The target was a response regulatory domain-containing protein.

Target sequence: MKVLIIEDDLFFQKFYSTKLTEVGFTADVASDGEQGIAKAREFMPDLIILDIIMPKRDGFGFLEDVAQDEGLKKIPILVFSTLGQEQDVQKALSLGAVGYVNKTFFDFDKLKERIEEAIKAKRP

Starting nanobody sequence: EVQLVESGGGLVQPGRSLTLSCAASGFTIRGKSLGWYRQAPGKQRELVAAIFGRDTFYADSVKGRFTISRDNAKNSIYLQMNSLRPEDTALYYCARSVKRYYYPSEYYWGQGTQVTVSS

Folding the sequences together gives this model.
């Protein structure tokens, strides 16, 4: 399965890529919401991991753009962000995210399970 | 002013151990993402170990030999390096990233501490 990581922080890009590869996913990265759209079209991932705080086009902007793209809107999007207030979570879900994870508290040993749950939930 | 100051490097024989320290000032390390990078002569800087929340990352080349830890009271992170090999010879850096709206993430680096593993 293919996962696209949309994250501008090179530290987290490497962390996600390594963790995903270790559990058998093929991973690619994009550094902002604009590059994220282009990469999603090119890579056609089974799931997107999306950060909110990014330069140029942020994660909310990415969600808005995907919602308007017939070819991309079916891809499940999990938000992983340090933003944790209820309004941020509800905004992401209302824009089409299938889940919202506060990455400060998330147990990354469960990353594979969480991704598989999100893919299954989008394909009822 | 954000500063990261590494210490604890030196010359050691293969198979020996060293502990690197990174003292942070200008911010509180609790809950932040920090890591250790290294750069050997003529090579690109590589991530060696990192700590994020309760999770840790280790490069395959050091897994099982190196341990990263954090002491919030001393505002410091550490890298315990066991079973050192000549290929671990490098300048070791402590680093932190800060995400910013509208701009690329900002990175803070220490000056580095040299580790040389030689018989």

Every statement about binding here was inferred from predicted structures, and neither the structures nor the outcomes were measured.

The first step, Leu34Phe in the binder's CDR1, left predicted binding about the same. Leucine only grazed target Phe11, and the larger ring did no more. The starting design remained the parent sequence.

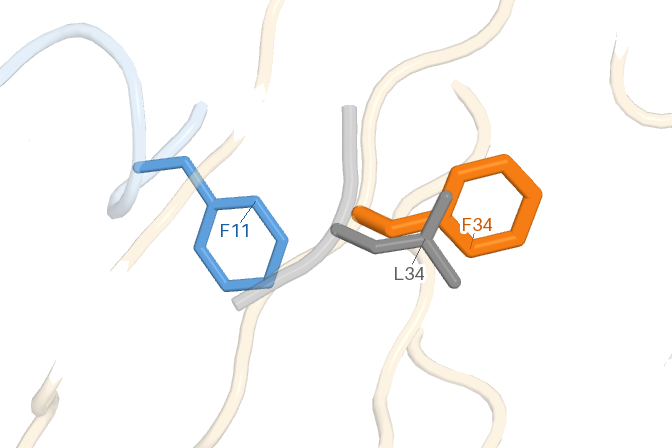
Binder Leu34Phe beside target Phe11, with the old side chain gray, the new one orange and the target blue. Throughout, dashed lines are the polar contacts of just the one model drawn; only those that persist from model to model count as bonds in the text.

Ser97Val + Tyr102Gln, both in CDR3, was predicted to weaken binding. Ser97 had hydrogen-bonded to target Asp9, while Tyr102 had brushed target Met54, Pro55 and Lys56. The variant could not be placed reliably on the target. Valine lacks serine's hydroxyl, a plausible cause, but the two changes were not separated.

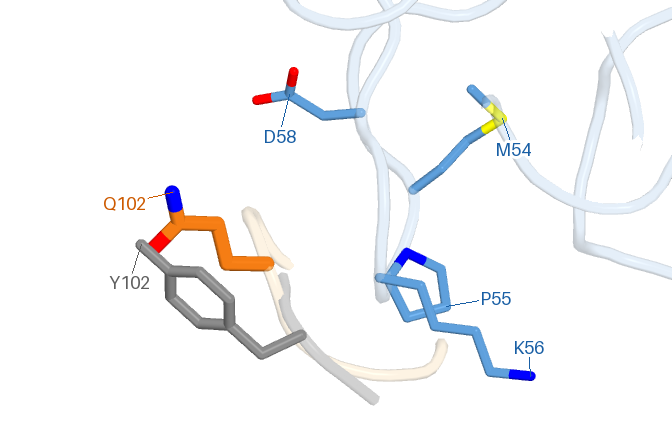
Binder Tyr102Gln with target Met54, Pro55, Lys56 and Asp58.

With Tyr107His in CDR3, computed binding went down. The tyrosine had rested against target Leu10 and hydrogen-bonded to its backbone. The shorter histidine may have withdrawn support that this parent sequence needed, although there was no trustworthy model of the new complex to check.

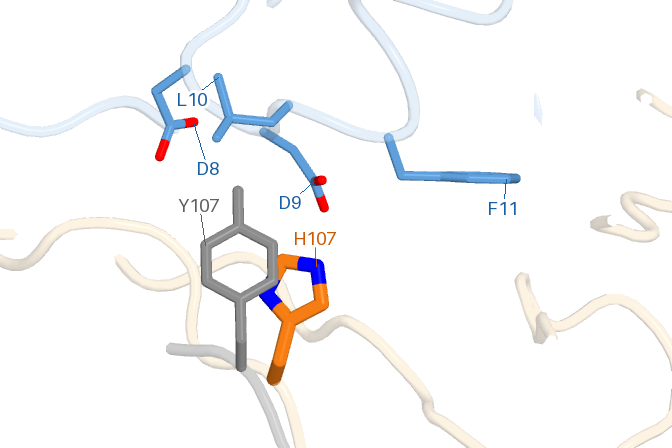
Binder Tyr107His with target Asp8, Asp9, Leu10 and Phe11.

Tyr102Gly made little difference to predicted binding. Glycine still skimmed target Met54 and Pro55, so the ring seemed dispensable here. Elsewhere, binder Tyr101 gained a hydrogen bond to target Asp58 and binder Leu47 came away from target Phe11. The parent sequence was kept.

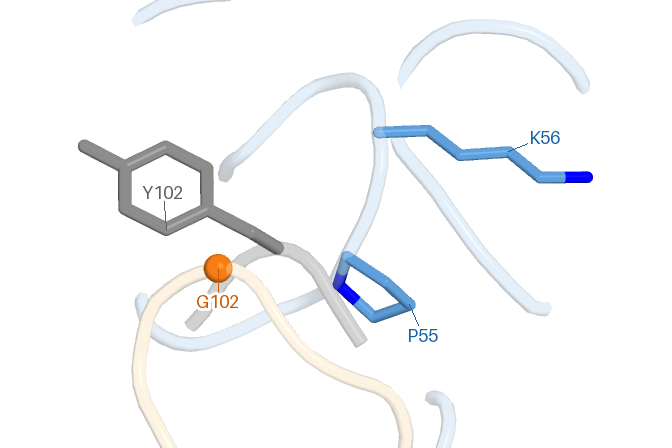
Binder Tyr102Gly with target Pro55 and Lys56.

Gly53Asn + Tyr101Arg was predicted to strengthen binding, and the variant became the parent sequence. In CDR2, Gly53 had hardly reached target Thr104, whereas asparagine hydrogen-bonded to that residue's backbone. In CDR3, position 101 traded packing against target Ile53 for a salt bridge to target Asp58, a natural partner for a long, positively charged side chain. Binder Phe57 lost its contact with target Phe15. Either new polar interaction, or both, could have supplied the gain.

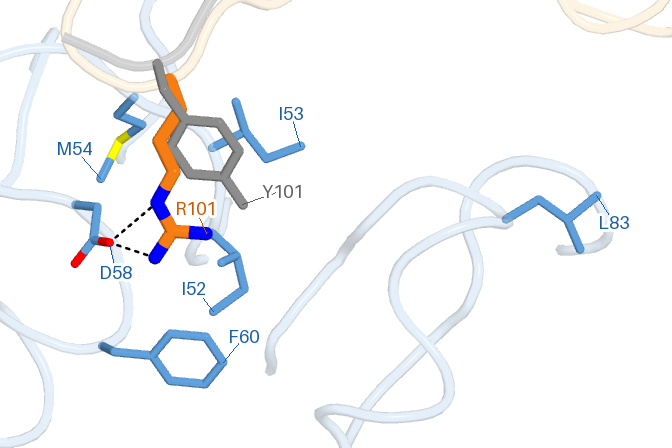
Binder Tyr101Arg with target residues including Ile53 and Asp58.

Thr56Ser + Arg101Tyr was expected to give a weaker binder and was dropped. Position 56 in CDR2 stayed marginal, exchanging a glancing contact with target Phe15 for one with target Lys19. The restored tyrosine lay against target Ile53 and Asp58 but could not form the salt bridge, which suggested that charge served better than packing there. Binder Ala50 and Phe52 also left target Phe11, while binder Tyr37 reached it and binder Phe57 regained target Phe15.

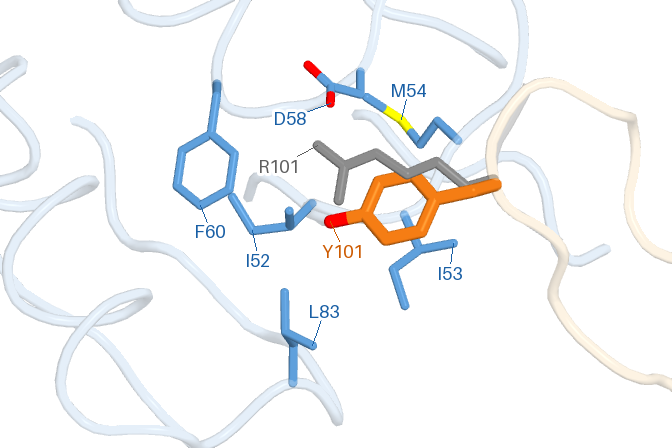
Binder Arg101Tyr with target residues including Ile53 and Asp58.

Arg54Phe + Thr56Ser was predicted to impair binding and was not kept. Arg54 in CDR2 had lain along target Asp107 and formed a salt bridge with it, whereas phenylalanine found no stable partner. Ser56 made only slight contact with target Phe15 and Lys19, and binder Tyr37 replaced Phe52 against target Phe11. The lost charge pair was a likely cause, though the serine, shared with the previous step, could have contributed.

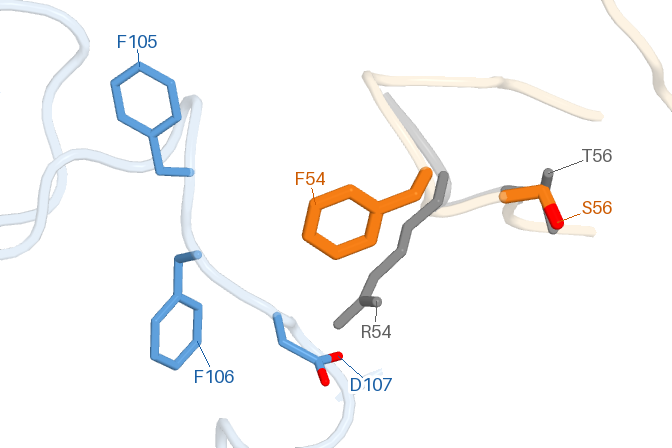
Binder Arg54Phe + Thr56Ser with target Phe105, Phe106 and Asp107.

With Asp55Asn in CDR2, computed binding went up, and the change joined the parent sequence. The aspartate had sat against target Phe15 and Phe108, close to the like charge of target Asp109. Asparagine stayed against Phe108 and hydrogen-bonded to the target backbone at Phe106 and Phe108. An amide of nearly the same size removes the charge and adds a hydrogen-bond donor, which probably explained the gain. The packing shifted too: binder Ala50 and Phe52 reached target Phe15, and binder Tyr37 took over from Phe52 on target Phe11.

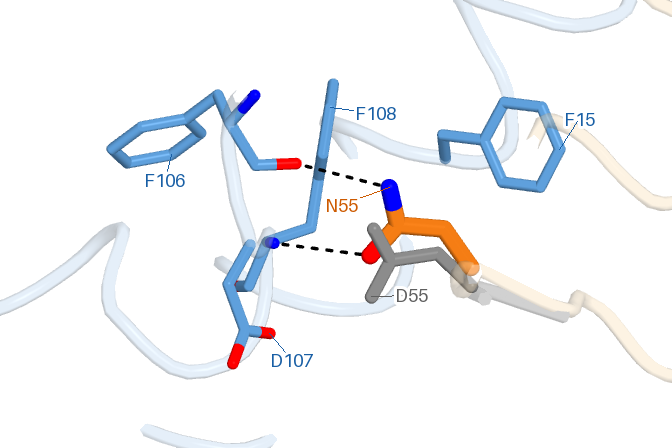
Binder Asp55Asn with target Phe15, Phe106, Asp107 and Phe108.

Predicted binding was much weaker after Arg101Gln + Tyr102Pro, so the parent sequence stood. Glutamine leaned on target Ile53 but gave up the salt bridge to target Asp58. In this parent, Tyr102 had contacted that aspartate and made main-chain hydrogen bonds with target Met54 and Lys56, while proline merely grazed target Pro55 and Lys56. Proline has no backbone NH and restricts the loop, so it may have compounded the loss of charge. Binder Ala50 also lost target Phe11.

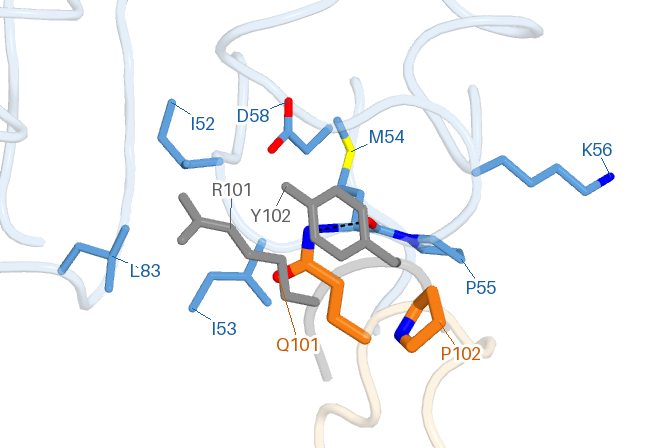
Binder Arg101Gln + Tyr102Pro with target residues including Ile53, Met54, Pro55, Lys56 and Asp58.

Ser33Pro in CDR1 was predicted to weaken binding and was set aside. Proline kept serine's contact with target Phe11 and added target Phe12. However, binder Ser97 came off target Phe11, and binder Tyr102 lost its main-chain bonds to target Met54 and Lys56. The local gain may have come at the cost of how CDR3 was seated.

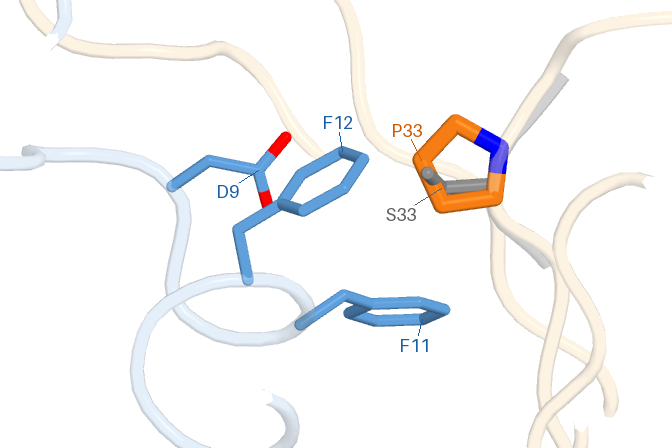
Binder Ser33Pro with target Asp9, Phe11 and Phe12.

The Gly35Tyr + Ser105Asp variant was expected to be a far weaker binder. Gly35 in CDR1 had lain just within reach of target Phe11, and Ser105 in CDR3 had hydrogen-bonded to target Asp8 through both backbone and side chain. No dependable arrangement of the new complex emerged. A carboxylate facing Asp8 could be repelled, and a tyrosine replacing glycine could crowd the interface, but neither effect was isolated.

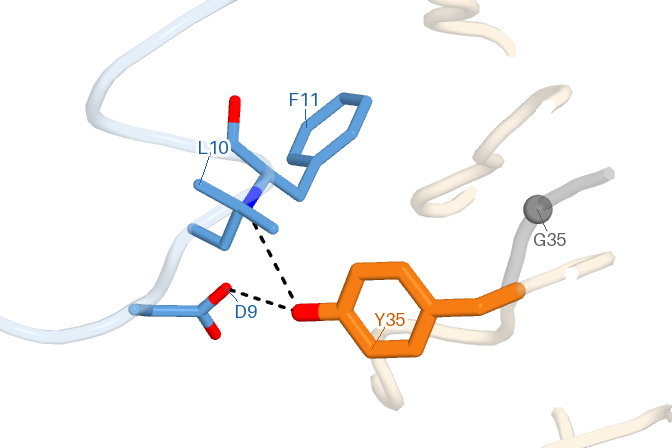
Binder Gly35Tyr with target Asp9, Leu10 and Phe11.

Leu34Ile + Pro104Leu sent computed binding sharply down, again leaving the parent sequence in place. Leu34 had scarcely met target Phe11, whereas Pro104 in CDR3 had packed against target Pro55. The variant's position was too uncertain to read contacts from. Since position 34 had earlier tolerated phenylalanine, suspicion fell on losing a proline that may have shaped the loop, though a branched isoleucine could have caused trouble of its own.

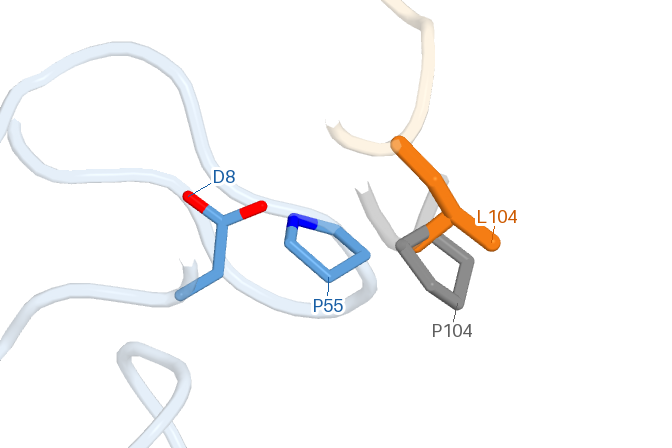
Binder Pro104Leu with target Asp8 and Pro55.

After Ala50Phe + Ala95Ile, predicted binding was essentially unchanged, and neither change was carried forward. Phe50 in CDR2 met target Phe11 and Phe15, as alanine had, and Ile95 in CDR3 firmed up a faint contact with Phe11. Binder Asn53 also settled against target Thr104. These gains may have been offset, since binder Lys99 approached the like charge of target Lys103, and binder Ser33, Arg54 and Tyr102 lost interactions with target Phe11, Asp107 and Lys56, respectively.

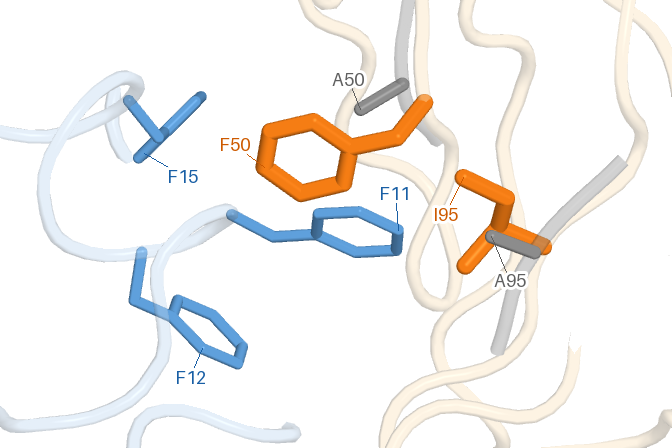
Binder Ala50Phe + Ala95Ile with target Phe11, Phe12 and Phe15.

Phe57Met + Tyr107His was predicted to improve binding, and both changes entered the parent sequence. Methionine in CDR2 covered the same helical target residues as phenylalanine: Lys14, Phe15 and Thr18. His107 gave up tyrosine's hold on target Leu10 and only skirted that area. Binder Ser33, Phe52 and Asn53 gained packing against target Phe12, Phe11 and Thr104, respectively, while binder Tyr37 left Phe11 and binder Tyr102 lost its main-chain bonds. Because Tyr107His alone had been unfavorable in an earlier parent, the flexible methionine may have helped the interface settle, but the contacts offered no clear explanation.

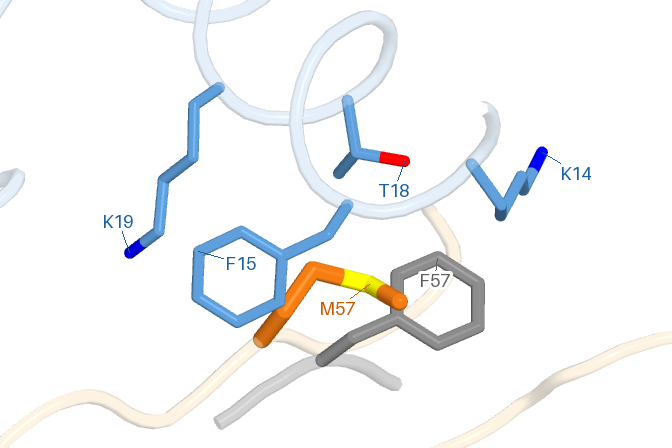
Binder Phe57Met with target Lys14, Phe15, Thr18 and Lys19.

Predicted binding was weaker with Met57Trp, and methionine was retained. Tryptophan covered the same target residues and even hydrogen-bonded to target Thr18. Around it, binder Leu47 shifted from target Lys14 to Leu10, binder Ser33 lost target Phe12, and binder Tyr37 replaced Phe52 on target Phe11. The bulky, rigid indole may have disturbed more than its new bond repaid.

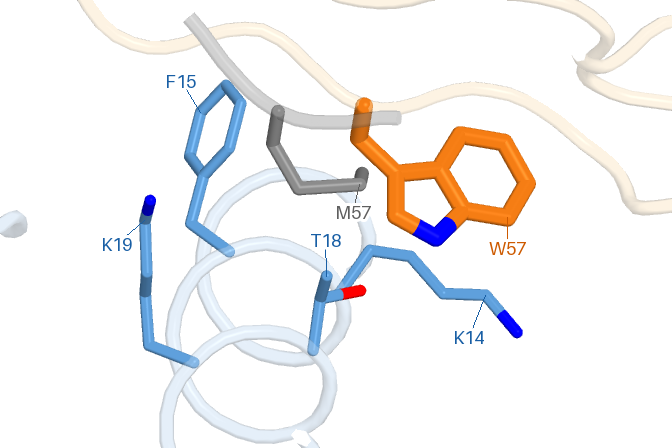
Binder Met57Trp with target Lys14, Phe15, Thr18 and Lys19.

The best design overall carried Gly53Asn + Asp55Asn + Phe57Met + Tyr101Arg + Tyr107His. It was expected to be a far stronger binder than the starting nanobody, with moderate confidence in its modelled interface.

Final sequence: EVQLVESGGGLVQPGRSLTLSCAASGFTIRGKSLGWYRQAPGKQRELVAAIFNRNTMYADSVKGRFTISRDNAKNSIYLQMNSLRPEDTALYYCARSVKRRYYPSEHYWGQGTQVTVSS

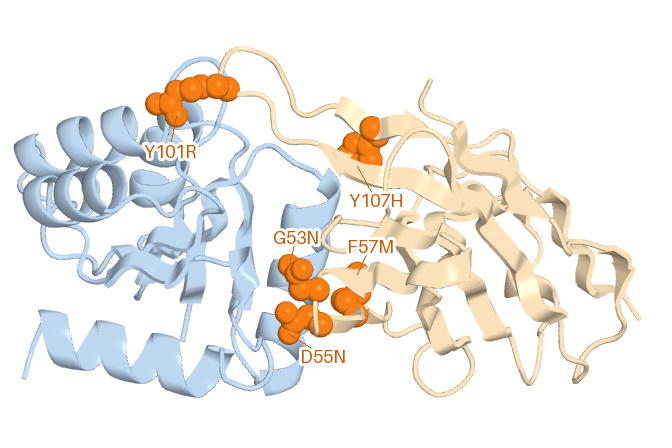
The whole final complex, with the target pale blue, the binder pale orange and the side chains that differ from the start as orange spheres.

Taken together, the predictions favored a binder that covered the target's helical patch around Phe11, Phe12 and Phe15 with Ser33, Leu47, Ala50, Phe52 and a flexible hydrophobic residue such as methionine at 57. Extra bulk brought nothing at binder positions 50 and 95, and tryptophan was unfavorable at 57. Along the target backbone from Thr104 to Phe108, they favored neutral hydrogen-bonding amides at binder positions 53 and 55, with the clearest evidence for asparagine over aspartate at 55.

The target's acidic residues were best met by positive charges and small hydroxyls. Binder Lys99 paired with target Glu7, Asp8 and Asp51, and binder Lys63 with target Glu22, though neither lysine was varied. Evidence from paired changes supported keeping binder Arg54 and Arg101, although their salt bridges were not evident in the final model, along with Ser97 and Ser105 facing target Asp9 and Asp8. The predictions argued against placing acidic side chains near the target's own, introducing proline at binder position 33 or 102, or removing it at 104, though among those proline changes only the one at 33 was tested alone.